Biochemist: The target is Immunity protein 10, from Gammaproteobacteria. What site does it offer our 67-residue minibinder?

Target: MGTFAFEAKSVAIEQPVGEFHLVGFADSEFNTNIYLMLQRALEFDDQDVELGMDTYHVEWCGQESSGYGGISQFVLKTNCAEITFSPNTAETLDGLVRLFISFQLSPSEHLALRAALTSIFEGSGCLVVAGA

Starting binder: MKSKEERMEELIEVLREFLEERAKEMGPKGVREAKEMLDNMPGLSVRAKLILYRILDRYYDKNFRKR

Computed backbone of the complex, before any changes:
């Protein structure tokens, strides 16, 4: 509770069917038990706005622990990410306040990750890219 | 020959269309059943599962979640 850390052996950087950006950090390539998924639609319609879906979506290890917005800071480093969630969002994410994710990415994969996160967090101001 | 990424994208598209139609036909039960099908598919990567789950859950959020 509160703080958690894991190694992401799978980092998904996807834009499926041209409809949304998705970044997934998972503890394995198959049969994952631990993952963080971030998603943002490329465009928001009126229904998205009415439903509060007009920002990025966060899911922690299952749809039951998910919501829209709520990251206070996402620090992207060369080989890890450090994520702080707002108090209201932490309650939705089963008490998760701080999340540390380690990974190994090629320089090109890291650039792709940075670009996807920039798009996902557009307008939110929570993304910090830090040197390693 | 198609790359691994191109084959995954094609699979995702085919499954997306099938699963969305099932969700439209059967409502909230259709979404749950679609996710169970994905859980039982051998060889489906986490990448593909997360994408398809997000598509299904977005559909659920727009059509069935209480406002």
């Amino acid at each position: 509770m509160g703080t958690f850390a894991f190694e992401a052996k799978s980092v998904a950087i996807e834009q499926p069917v041209g409809e949304f950006h998705l970044v997934g950090f998972a503890d394995s390539e198959f049969n994952t038990n631990i993952y963080l998924m971030l998603q943002r639609a490329l465009e928001f319609d009126d229904q998205d706005v009415e439903l509060g879906m007009d920002t990025y979506h966060v899911e922690w290890c299952g749809q039951e622990s998910s919501g829209y917005g709520g990251i206070s800071q996402f620090v992207l480093k060369t080989n890890c990410a450090e994520i702080t969630f707002s108090p209201n969002t932490a309650e939705t994410l089963d008490g998760l306040v701080r999340l540390f994710i380690s990974f190994q990415l090629s320089p090109s994969e890291h650039l792709a990750l940075r670009a996807a996160l920039t798009s996902i967090f557009e307008g939110s101001g929570c993304l910090v890219v830090a040197g390693a | 020959m198609k790359s691994k990424e191109e084959r995954m994208e094609e699979l995702i598209e085919v499954l997306r269309e099938f699963l969305e139609e099932r969700a439209k036909e059967m409502g909230p039960k259709g979404v749950r059943e679609a996710k169970e099908m994905l859980d039982n598919m051998p060889g489906l990567s986490v990448r593909a599962k997360l994408i398809l789950y997000r598509i299904l859950d977005r559909y659920y959020d727009k059509n069935f979640r209480k406002r």

Structural biologist: A surface of strands with both hydrophobic and polar side chains, bordered by loops and a helical stretch. The binder lays its third helix across it. All structures here are computed, and every verdict on binding is a prediction from a modeled interface, not a measurement. Each round starts from the best design so far, the incumbent, and is judged against it.

Biochemist: Is binding preserved in the G43Q+L50I variant?

Structural biologist: No, it's predicted to fall sharply. In the starting binder, loop residue G43 only grazes target F30, while L50 in helix 3 rests against target Y35 and M37. The variant can't be placed reliably, so there are no new contacts to read. Isoleucine branches nearer the backbone and may fit poorly, but losing a flexible glycine could also matter.

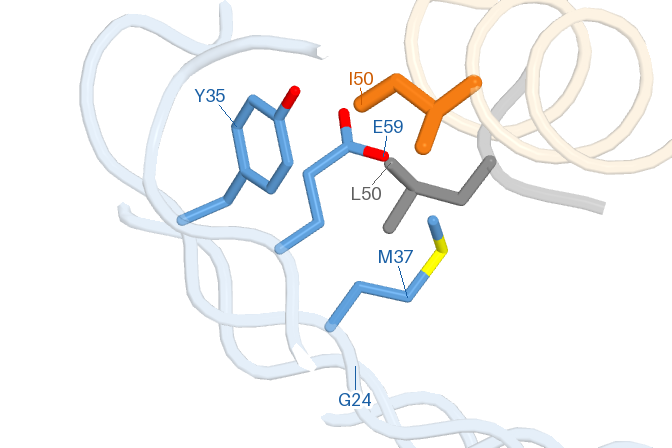
L50I near target G24, Y35, M37 and E59, with the old side chain gray, the new one orange and target residues blue. These views use one predicted model apiece and draw its polar contacts as dashes; some don't hold up in repeat predictions, and the text doesn't count them.

Biochemist: Should R16Y+I51Y go into affinity maturation?

Structural biologist: No, it seems to undermine predicted binding. In binder helix 1, R16 touches target V17, whereas tyrosine finds no lasting partner. In helix 3, I51 meets target E14 and P16; its replacement reaches P16, V17, F20 and L22 and hydrogen-bonds to the V17 backbone. Binder R67 also loses target L51. Broader contact at one position doesn't guarantee a better design.

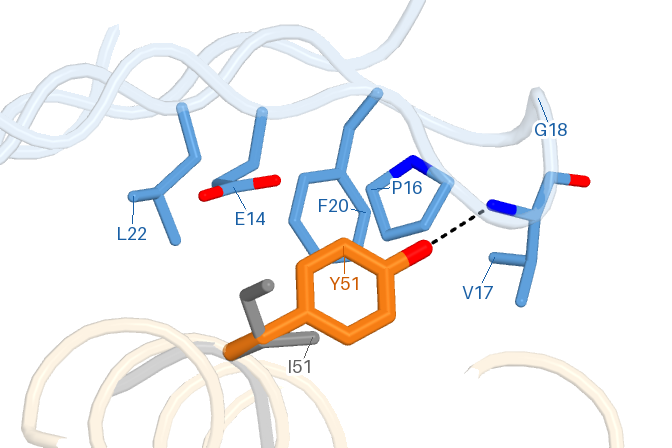
I51Y beside target E14, P16, V17, F20 and L22.

Biochemist: Does D57S help or hurt?

Structural biologist: It helps, by prediction. Binder D57, in helix 3, touches target Q63 but puts a negative charge close to target E59. Serine is neutral and hydrogen-bonds to that glutamate, so the likely gain is a repulsion exchanged for an attraction. The D57S design becomes the incumbent.

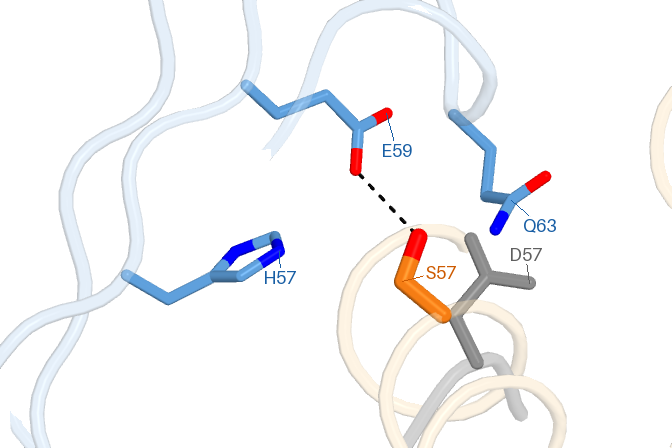
D57S with target H57, E59 and Q63.

Biochemist: Does binding survive I51H+R54K?

Structural biologist: It's greatly reduced in the model. Histidine gives up the isoleucine's contacts with target E14 and P16 and only brushes L22. Binder R54, in helix 3, lies against target F20, M37 and Q39 and hydrogen-bonds to Q39. The shorter lysine keeps that packing but lacks the bond. Either substitution could be responsible.

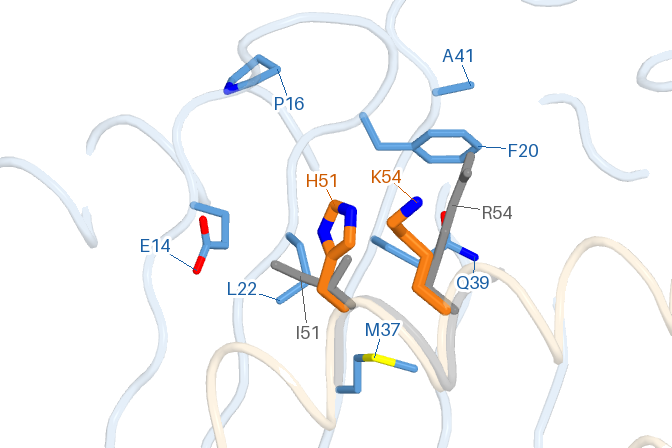
I51H+R54K among target E14, P16, F20, L22, M37 and Q39.

Biochemist: Should R58N be carried forward?

Structural biologist: It's optional; predicted binding seems unaffected, and the incumbent stays. R58 in binder helix 3 forms a salt bridge with target D48 and leans on M53, while asparagine just skims M53. Binder R54 gains hydrogen bonds to target H57 and Y68, which may offset the loss.

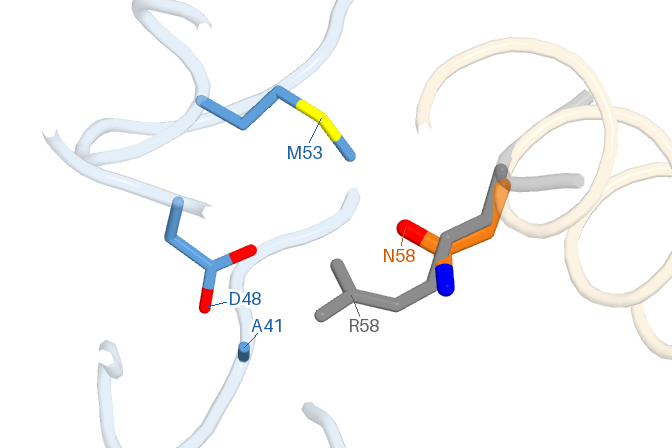
R58N near target D48 and M53.

Biochemist: Does I51F+R65T help or hurt?

Structural biologist: It hurts badly in the prediction. Phenylalanine contacts target F20 in place of E14 and P16. Binder R65, in the terminal loop, hydrogen-bonds to target S66, whereas threonine merely grazes target L51. Aromatic replacements for binder I51 keep appearing in poorer designs, though always alongside another substitution.

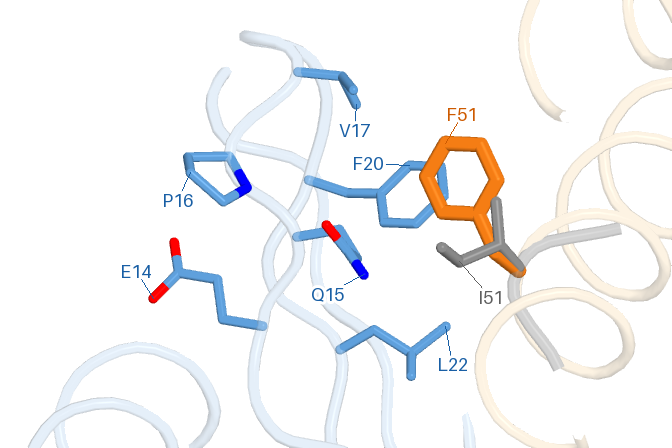
I51F with target E14, P16, F20 and L22.

Biochemist: Is binding preserved with R47N+R58E?

Structural biologist: No, it's expected to be far weaker, and no dependable bound arrangement emerges. In the incumbent, these helix 3 arginines form salt bridges, R47 with target E14 and R58 with target D48. Asparagine removes one positive charge and glutamate reverses the other. Since R58N alone is tolerated, the likelier causes are losing R47, placing an acid near target D48, or both.

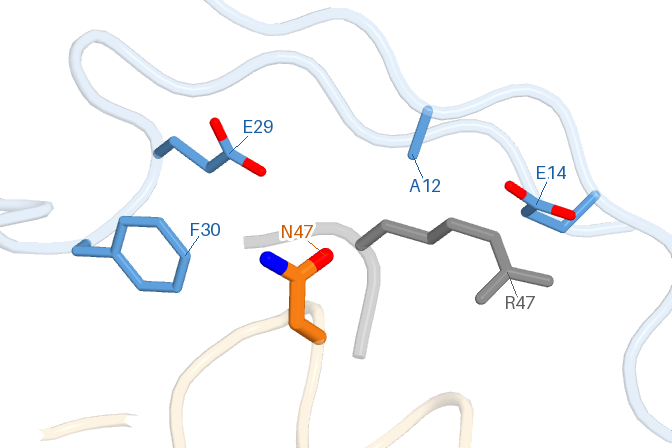
R47N near target A12, E14, E29 and F30.

Biochemist: Should K49H go into affinity maturation?

Structural biologist: No, it seems to undermine modeled binding severely. K49 in binder helix 3 hydrogen-bonds to the backbone of target F30 and lies along T32. Histidine holds no consistent contact, and binder Y53 loses its grip on T32 too. Lysine's reach probably helps secure this target loop.

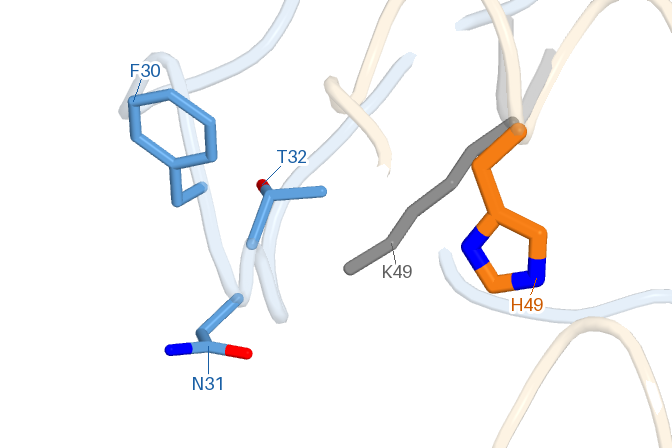
K49H beside target F30, N31 and T32.

Biochemist: Does Y53K+D61E help or hurt?

Structural biologist: It's predicted to hurt. Both sit in binder helix 3. Y53 hydrogen-bonds to target T32 and nestles against T32 and Y35; lysine touches target Q63 instead. Glutamate keeps the aspartate's contacts with target M53 and Y68, including the hydrogen bond to Y68. That points toward the lost tyrosine, without isolating it.

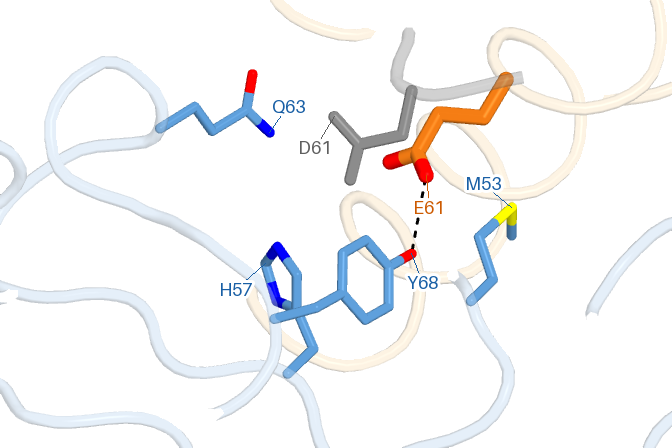
D61E with target M53, H57, Q63 and Y68.

Biochemist: Is binding preserved in the L50H variant?

Structural biologist: No, computed binding drops steeply. Binder L50 covers target L22, G24, Y35 and M37, a largely hydrophobic patch on the strands. With histidine, the binder's placement becomes too uncertain to interpret. A polar ring is plausibly costly to bury there, and the earlier variant containing L50I suggests shape may count too.

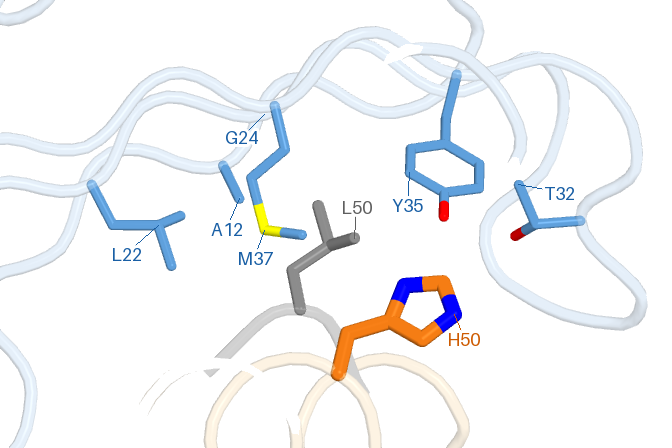
L50H among target L22, G24, Y35 and M37.

Biochemist: Should K35Y+D39N be carried forward?

Structural biologist: Yes, it seems to boost predicted binding, and both join the incumbent. They lie in binder helix 2. K35 hardly reaches the target's Y35, but the new tyrosine lies against target E59 and Q63 and hydrogen-bonds to E59. Binder position 39 only brushes target T32 before and after. The tyrosine looks the likelier contributor, though shedding a negative charge against an acidic target could also help.

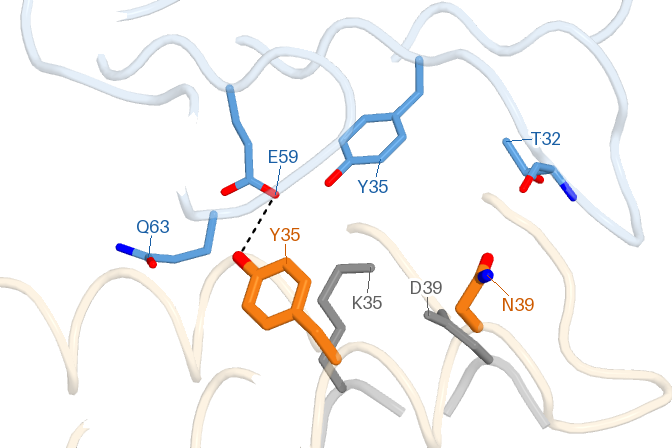
K35Y+D39N with target T32, Y35, E59 and Q63.

Biochemist: Does Y35R+D61E help or hurt?

Structural biologist: It hurts, according to the model. Arginine replaces the tyrosine's hydrogen bond and packing at target E59 with a salt bridge, and still touches Q63. Glutamate again preserves contacts with target M53 and Y68. Perhaps the ring fits better than a flexible charge, but D61E now features in two poorer designs and may carry its own cost.

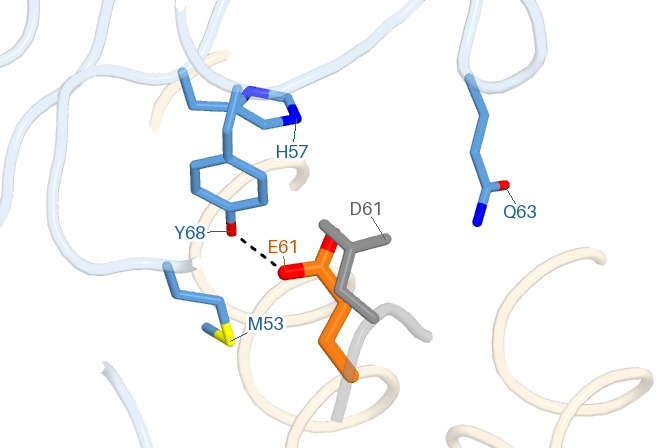
D61E beside target M53, H57, Q63 and Y68.

Biochemist: Is binding preserved with Y60L?

Structural biologist: Yes, essentially preserved in the prediction. Y60 in binder helix 3 rests on target Q63, which leucine scarcely reaches. That contact appears dispensable, or is balanced by shifts elsewhere. The incumbent keeps its tyrosine.

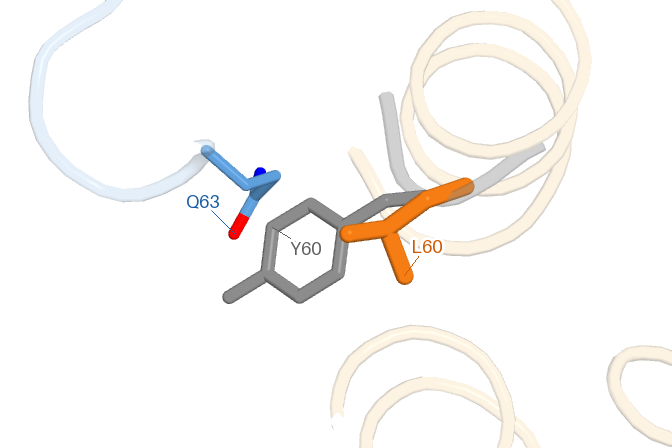
Y60L next to target Q63.

Biochemist: Should R54Y go into affinity maturation?

Structural biologist: No, it's predicted to weaken binding greatly. Binder R54 spans target F20, L22, M37 and Q39. Tyrosine meets target F20, Q39 and H57, but loses L22, M37 and the hydrogen bond to Q39. Lysine lacks that bond too, so arginine's combination of a long stem and a hydrogen-bonding guanidinium tip may be what suits this spot.

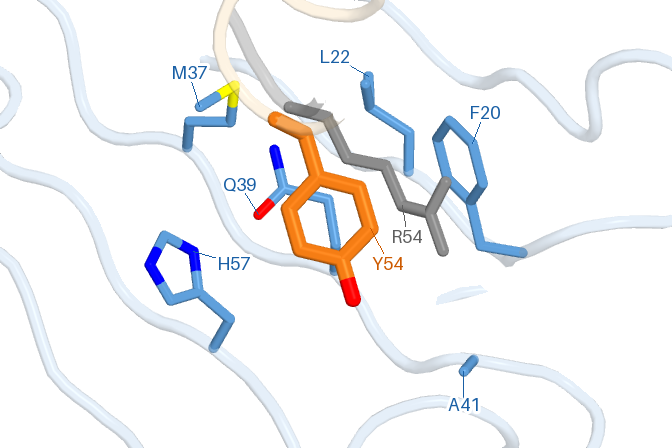
R54Y among target F20, L22, M37, Q39 and H57.

Biochemist: Does S57D help or hurt?

Structural biologist: It hurts predicted binding a great deal. The serine, here hydrogen-bonded to target H57, gives way to a negative charge beside target E59 again. Binder Y35 also loses its hydrogen bond and packing with E59. This reversal supports the idea that the glutamate repels a neighboring acid.

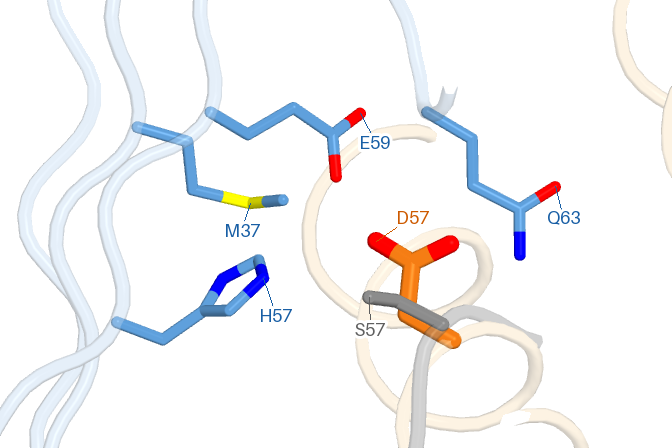
S57D near target M37, H57, E59 and Q63.

Biochemist: Is binding preserved in the K62R variant?

Structural biologist: Yes, it's computed to be about the same, so the incumbent stands. K62 in binder helix 3 already pairs with target D48 and touches Q47, L51 and M53. Arginine adds a salt bridge to target D45 and hydrogen bonds to Q47, but leaves L51. Either positive side chain seems adequate.

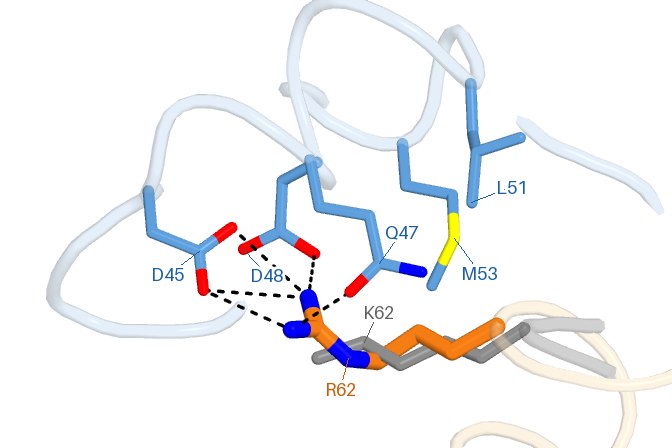
K62R with target D45, Q47, D48, L51 and M53.

Biochemist: Should E20L be carried forward?

Structural biologist: Yes, it seems to strengthen modeled binding and enters the incumbent. Neither side chain at this helix 1 position makes steady contact with the target. Binder I51 shifts from target E14 to P16, but the contacts don't explain the gain. Leucine might stabilize the binder's own helices.

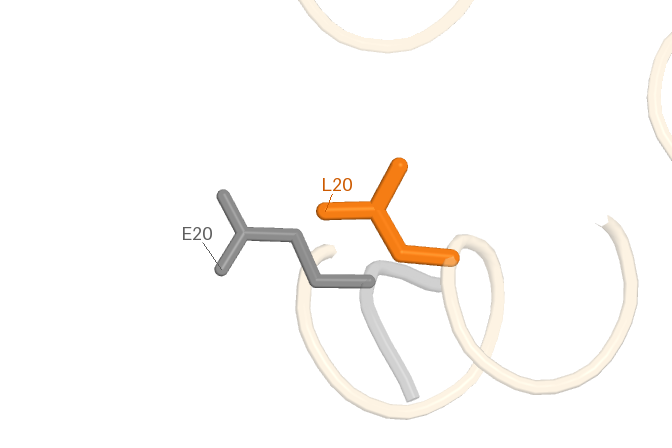
E20L, with no target residue close enough to be drawn.

Biochemist: Which design is best overall?

Structural biologist: The one carrying E20L+K35Y+D39N+D57S. It's predicted to bind far better than the start, with a confidently modeled interface.

Final binder: MKSKEERMEELIEVLREFLLERAKEMGPKGVREAYEMLNNMPGLSVRAKLILYRILSRYYDKNFRKR

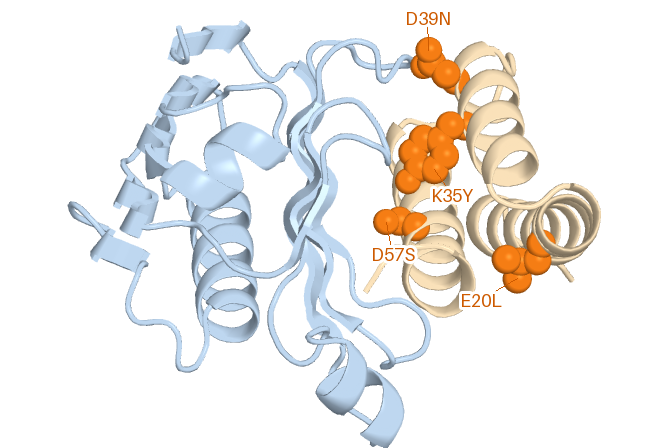
The whole final complex, with the target pale blue, the binder pale orange and side chains that differ from the start as orange spheres.

Biochemist: So what does this target want from a binder?

Structural biologist: The predictions favor a helix with leucine at 50 on the hydrophobic strand patch, arginine at 54 reaching target Q39, and lysine at 49 holding the loop at target F30. At binder position 57 they favor a small, neutral hydrogen-bonding side chain such as serine. Single substitutions support each choice, and argue against histidine at 49 or 50, tyrosine at 54 and aspartate at 57.

Paired substitutions suggest, less firmly, keeping binder R47, I51, Y53, D61 and R65, using tyrosine at 35 with asparagine at 39, and avoiding aromatic rings at 51 or an acid at 58. There is room for asparagine at 58, leucine at 60 or arginine at 62, and leucine is favored at 20, away from the interface. Overall, the predictions favor snug hydrophobic packing in the center, with positive or neutral hydrogen-bonding partners facing the target's acids.